The surface covered by the binder was mostly helical, a patch of aliphatic side chains mixed with polar and charged ones and bordered by loops. It belonged to an Asp23/Gls24 family envelope stress response protein from Coriobacteriia, and the sequence used may be a single domain of that protein. The binder was a nanobody of 125 residues. All structures and effects on binding described here were computed by a prediction model, not measured at the bench.

Target sequence: MSESEMTEGMILGPGVVETIISMAASEVEGVASVGSFAASGLRNMIAAKPTTQGIAIQPGEGDNMAVDIHIEAYSGFPLPQLAAKLRTAIADAVALQVGRNVTAVDVYIDGIQFAS

Starting nanobody: QVQLVESGGGVVQPGRSLRLSCAASGSTSSILIMGWYRQAPGKQRELVASILIGIDLINYADSVKGRFTISRDNSKNTMYLQMNSLKPEDTAVYYCYAYPKITADSPPGGGNVYWGQGTQVTVSS

Modelled complex:
């Protein structure tokens, strides 16, 4: 019972939870983009990237889940605080929208964009 | 700041309907998620229905699917919960909530979930 058919603990269709996460993350002030998969020149494509949005969900026991997310940040936002806000936004959005518990969020800041 | 005021609760017989309202005021354009929770005596607060604003993604608890409908009137900044075919198990205090977008001024570890005061729904013969 370790096949992929058991990883669909979510009632929602494929990609719906990722869409919730992406939307919540993109609305956090200081986030320039979610899913920094620009193939050319991308130096670090770490972790599981099962989606083109830079979001990976790892199902846990029961209603638990863990999230890996890749973003680019705007210059001028303290990165440790931005990462903390992202973890809060993602956990809250998943809990408030679908009632699932996010036990961990690993934030990968793949680059910095400058407003010009 | 967002202020939420619920109305429409009451006592009804099983099988009847109620419509709850949640009027929002203040910085309503910053709201990312709105919805309803309920809490029965001695139970934990549970999600009933939610809307992700912007793409209008709606989710319902399994216990209310097909009976409850969430909707919004944007011209009045008001969210509704139409509750049909009510059962005694639906007896609870119903709370509307709003979750705003996180800004640079938001605390790193705190979400700013706004809650209404709650409205009692009692389904009994």

Numbering runs sequentially along each chain and follows no antibody scheme. At the outset, the nanobody's CDR2 lay against the target's V16, I20, M23 and Q97, CDR1 reached A24, A93 and L96, and the long CDR3 extended from L96 and D92 across to K85, E27 and E29. Each mutant was made from the parent sequence, meaning the best design up to that point, and compared with it.

The first mutant carried L57G in CDR2. The leucine had rested on the target's V16 and I20, with its backbone hydrogen-bonded to target Q97. The modelled interaction lost a great deal of strength against the parent sequence, and no reliable pose emerged. Glycine leaves nothing to cover those aliphatic residues and makes the backbone more flexible, and either effect could have been responsible.

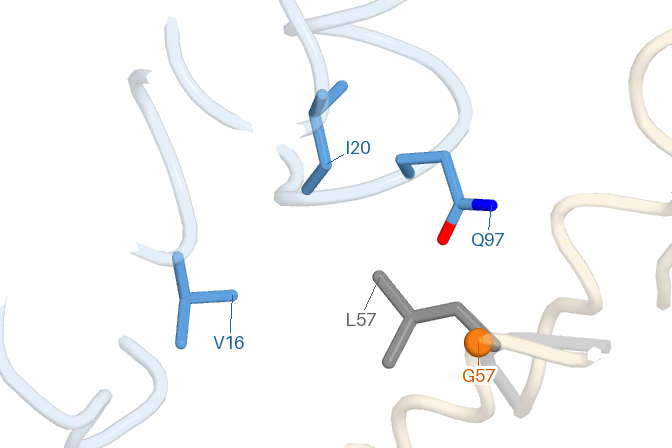
The L57G change beside target V16, I20 and Q97, with the old side chain in gray, the new residue in orange and the target's residues in blue. Dashes in these pictures mark polar contacts in a single prediction; the discussion ignores those that don't recur across predictions.

In CDR1, L32W replaced a leucine that sat against the target's A24. Per the model, binding moved downward relative to the parent sequence, and the nanobody could not be placed with confidence. An alanine on a helix offers only a shallow surface, so the indole may have been too bulky for the space.

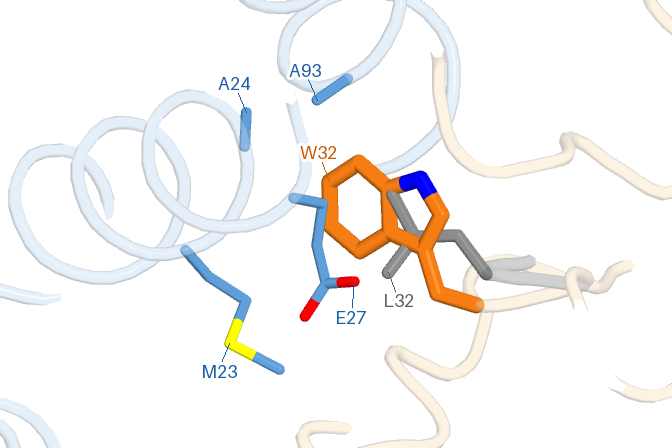
The L32W change with target M23, A24, E27 and A93.

Y97V altered the base of CDR3, where the nanobody's tyrosine lay on target L96 and hydrogen-bonded to its backbone. This mutant was predicted to bind far less strongly, with no dependable pose. Valine is short and has no hydroxyl, so it presumably could supply neither the packing nor the bond.

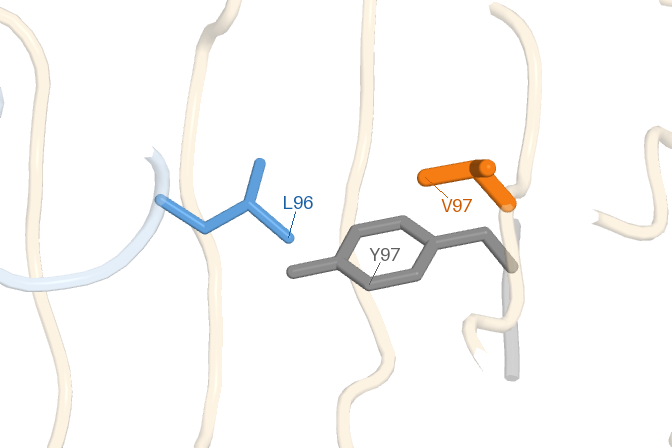
The Y97V change next to target L96.

I58S changed a CDR2 residue that only grazed the target's Q97. The predicted interaction kept roughly the strength of the parent sequence, which stayed in place. Serine grazed Q97 too, although nanobody L52 lost its backbone bond to that residue and L57 slipped off target V16. The side chain at 58 seemed to contribute little.

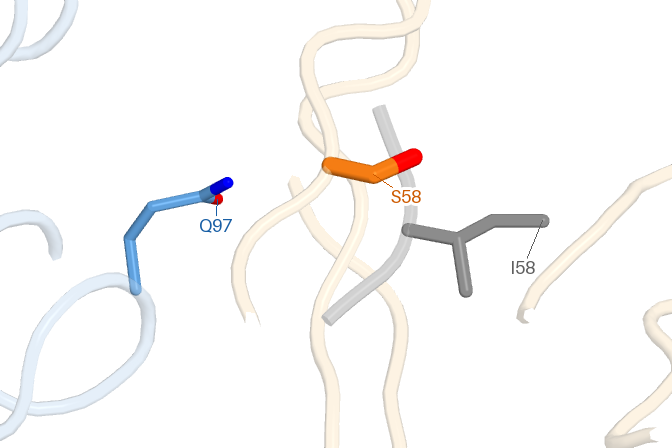
The I58S change near target Q97.

The next mutant combined L52F in CDR2 with P108I in CDR3. L52 had lain on target I20 and M23 and made a backbone hydrogen bond to Q97, while P108 merely brushed A84, K85 and T88. Modelled binding moved upward, and the double mutant became the parent sequence.

F52 kept the leucine's contacts and added target A24, and I108 settled against Q81 and K85. Elsewhere, nanobody L32 gained contact with target E27, while I33 let go of L96, I102 of A89 and A104 of F77. Both new side chains plausibly covered more of the helical surface, but neither was tested alone, so the credit could not be divided.

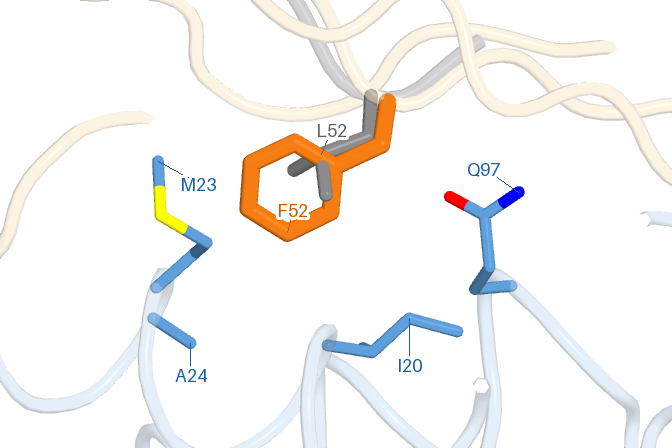
The L52F change among target I20, M23, A24 and Q97.

I55F and I102H were also made together. I55, in CDR2, had touched target M23. I102, in CDR3, had fitted against V28 and K85 and shared a main-chain hydrogen bond with E29. The mutant was expected to bind much less strongly, and the model found no convincing arrangement. A polar imidazole might have suited V28 poorly, or the phenyl ring might have crowded M23.

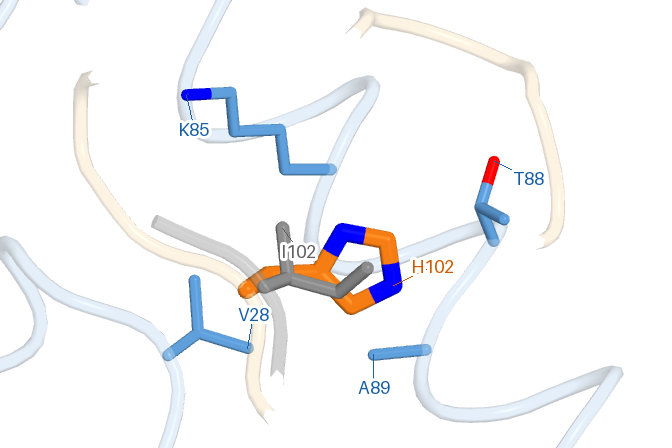
The I102H change with target V28, K85, T88 and A89.

L57P returned to the leucine that covered target I20 and bonded through its backbone to Q97. The computed interaction lost much of its strength against the parent sequence, leaving no trustworthy pose. Proline has no amide hydrogen and restricts the backbone. Like glycine, it also lacks leucine's reach, which suggested that covering I20 mattered.

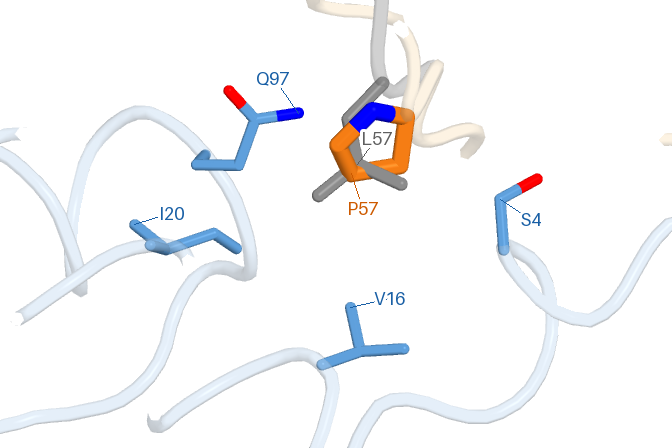
The L57P mutant laid onto the earlier design's pose, with target S4, V16, I20 and Q97.

I55K put a charge in place of the isoleucine that touched target M23. According to the model, binding moved downward. The lysine still lay on M23 and formed a salt bridge with target E27, and nanobody I33 picked up target Q97, but F52 and L57 both lost their backbone bonds to Q97. An exposed salt bridge often gains little over solvation, and this one apparently did not offset the disturbance to CDR2.

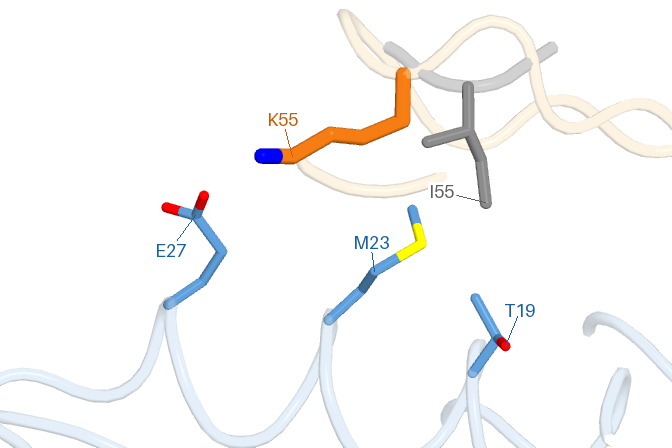
The I55K change with target T19, M23 and E27.

N59P removed a CDR2 asparagine that hydrogen-bonded to the backbone of target Q97. This mutant was predicted to bind less strongly than the parent sequence. The proline contacted target M10, L12 and Q97, nanobody I33 and L47 also reached Q97, and I102 regained A89. However, the asparagine's bond was gone, as were the backbone bonds from F52 and L57 to Q97. Proline may have distorted the strand enough to outweigh the added packing.

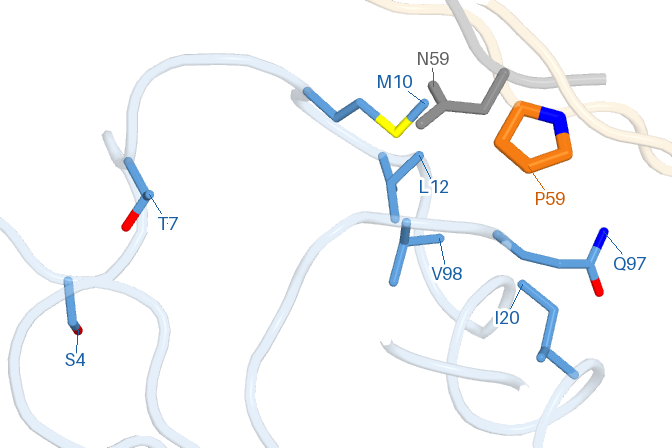
The N59P change with target S4, T7, M10, L12, I20, Q97 and V98.

In CDR3, T103P replaced a threonine whose backbone was hydrogen-bonded to target K85. The predicted interaction lost strength against the parent sequence. Proline hardly reached K85, and its neighbours shifted. Nanobody I102 gave up target V28 and the main-chain bond to E29 in exchange for T88 and A89, and K101 no longer packed against E27. The rigid ring seemed to have pulled the loop out of register.

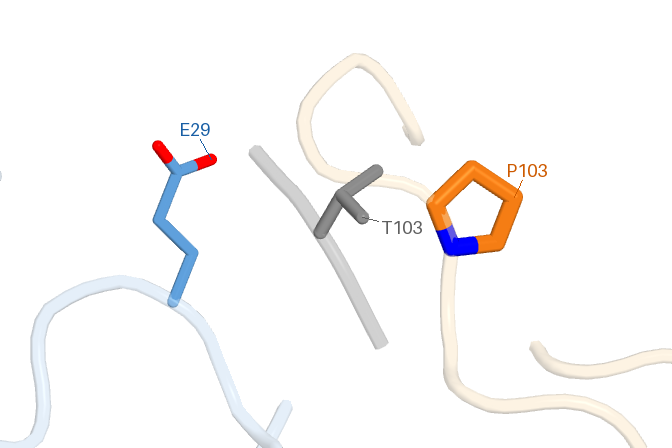
The T103P change near target E29.

L57H was paired with I102L, changing the leucine over target I20 and Q97 and the isoleucine against V28, K85 and E29. Per the model, binding moved sharply downward, and no pose was credible. Histidine would be a polar partner for I20, in keeping with the earlier sensitivity of position 57, but the altered branching at 102 could also have contributed.

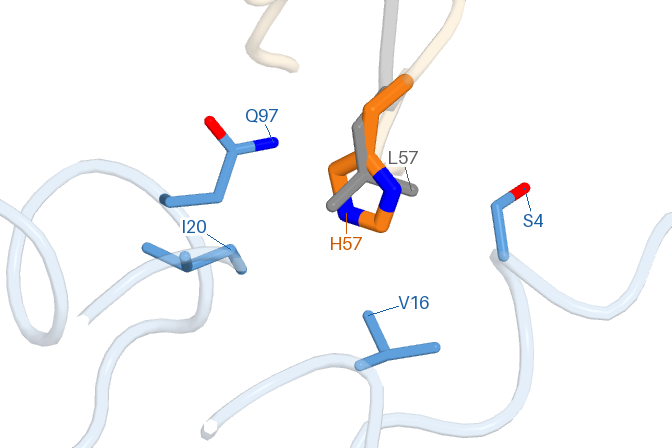
The L57H mutant laid onto the earlier design's pose, with target S4, V16, I20 and Q97.

Y97W enlarged the nanobody tyrosine that lay on target L96 and bonded to its backbone. The mutant was predicted to bind less strongly. The nanobody adopted a different pose, with the tryptophan against target M10. Taken with the valine result, this suggested that the site needed tyrosine's particular length and hydroxyl more than hydrophobic bulk.

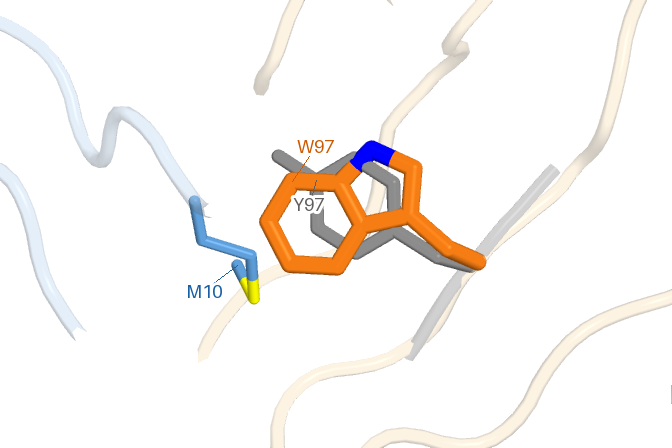
The Y97W change and target M10, with the old binder laid onto the new pose.

T103I revisited the threonine whose backbone bonded to target K85. The modelled interaction lost strength against the parent sequence. Isoleucine kept that bond, so the contacts did not explain the drop. Since proline had also fared worse, a small polar side chain may simply suit this spot near the target's charged E29 and K85.

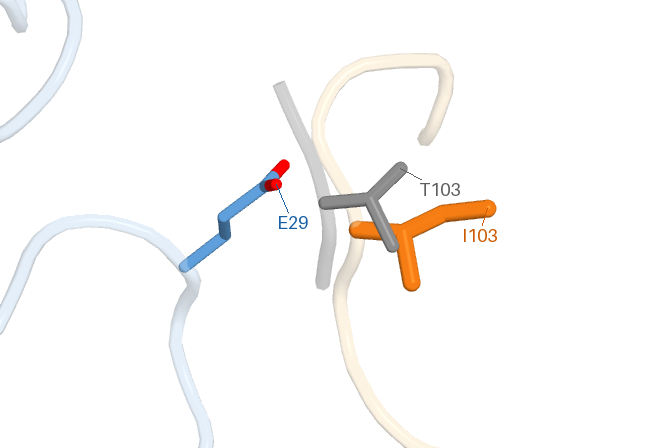
The T103I change near target E29.

Y99I changed a CDR3 tyrosine that hydrogen-bonded to target D92 and lay across D92 and L96. Computed binding moved steeply downward, and the model could not settle on a pose. Isoleucine offers a carboxylate no donor and lacks the ring's flat face, which probably cost both interactions.

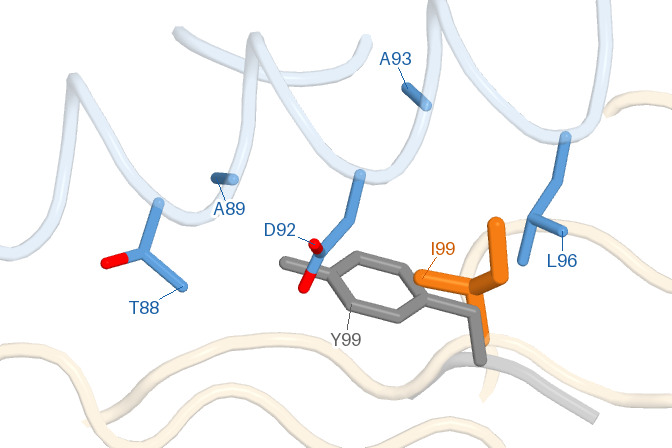
The Y99I change with target T88, A89, D92, A93 and L96.

N59Y put an aromatic ring in place of the asparagine bonded to the backbone of target Q97. This mutant was predicted to bind more strongly, and it became the parent sequence. The tyrosine gave up the hydrogen bond and lay against target M10, Q97 and V98, so that bond was evidently dispensable. Unlike proline, tyrosine added packing while the neighbouring backbone bonds survived, which may explain the difference.

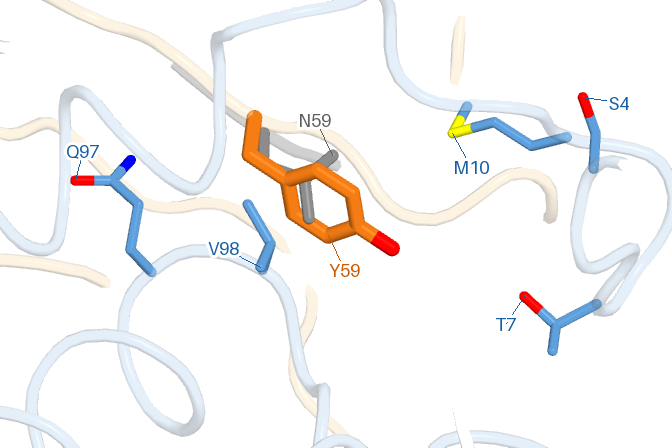
The N59Y change with target S4, T7, M10, Q97 and V98.

S50Y replaced a CDR2 serine that nestled against target Q97 and hydrogen-bonded to both its side chain and its backbone. The predicted interaction lost strength against the parent sequence. The nanobody docked differently, with the tyrosine bonded to the backbone of target P14 and resting on V16. There was probably no room for a ring where the serine had met Q97.

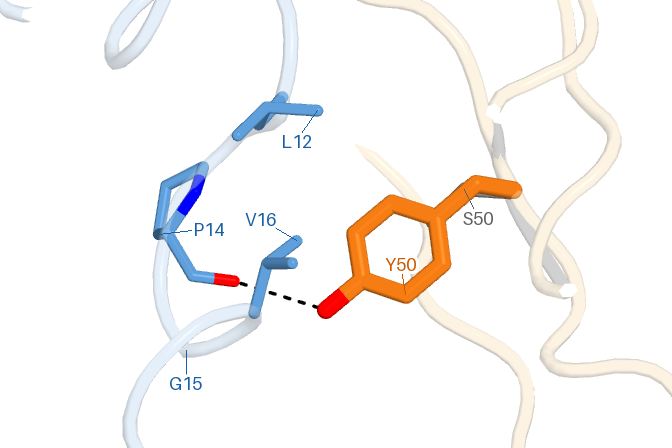
The S50Y change with target L12, P14, G15 and V16, the old binder laid onto the new pose.

V113T added a hydroxyl near the end of CDR3, where the valine touched target L96. Per the model, binding moved upward, and the change was carried into the parent sequence. The threonine touched L96 just as valine had, so the contacts gave no reason for the gain. A similarly shaped but more polar residue may have suited a partly exposed position.

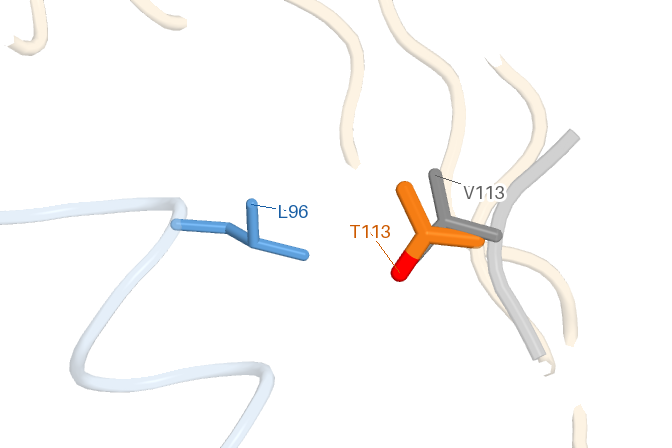
The V113T change beside target L96.

I33K changed the CDR1 isoleucine that rested on target A93. The mutant was expected to bind far less strongly than the parent sequence, and it yielded no reliable pose. The lysine would probably have buried its charge near the target's A93 and L96 with nothing to neutralize it.

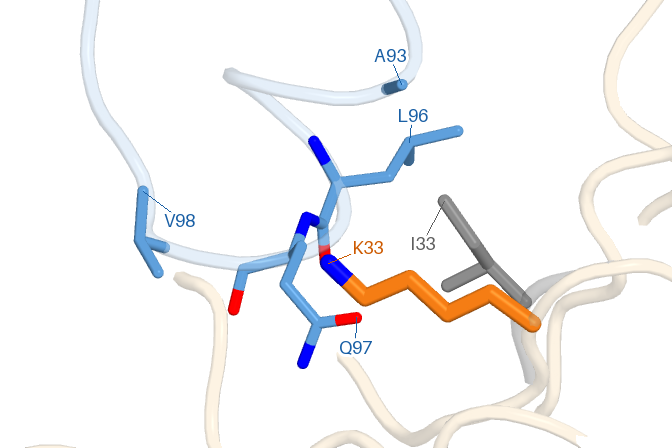
The I33K mutant laid onto the earlier design's pose, with target A93, L96, Q97 and V98.

The best design overall carried L52F, N59Y, P108I and V113T. It was predicted to bind far better than the starting nanobody, and its interface was modelled with confidence.

Final nanobody: QVQLVESGGGVVQPGRSLRLSCAASGSTSSILIMGWYRQAPGKQRELVASIFIGIDLIYYADSVKGRFTISRDNSKNTMYLQMNSLKPEDTAVYYCYAYPKITADSPIGGGNTYWGQGTQVTVSS

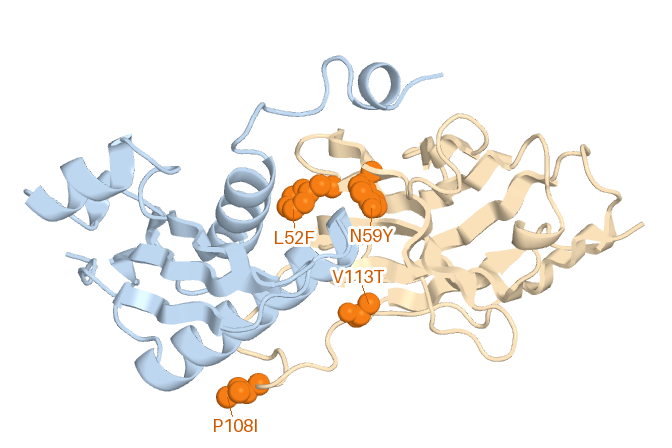
The whole final complex, with the target in pale blue, the binder in pale orange and the side chains that differ from the start as orange spheres.

The predictions favored a binder built around the target's D92, L96 and Q97. That meant tyrosines at nanobody positions 97 and 99, bonding to the L96 backbone and to D92, and a small serine at 50 against Q97. Around this core they favored nonpolar cover, with leucine at 57 over target V16 and I20, isoleucine at 33 on A93 and at 55 on M23, and tyrosine at 59 against Q97 and V98. Phenylalanine at 52 over target I20, M23 and A24 and isoleucine at 108 against Q81 and K85 were favored as a pair.

Along the target's charged edge, the preferred CDR3 kept the salt bridge from its K101 to E27 and the backbone bonds from its residues 102 to 104 and 106 to E29 and K85. Threonine was preferred at nanobody positions 103 and 113, while 58 tolerated serine. The model disfavored proline at 57, 59 and 103, glycine at 57, lysine at 33 and 55, large rings at 32 and 50, and the replacements tried for either core tyrosine. New contacts tended to be predicted to help only when the existing pose and its backbone hydrogen bonds stayed intact.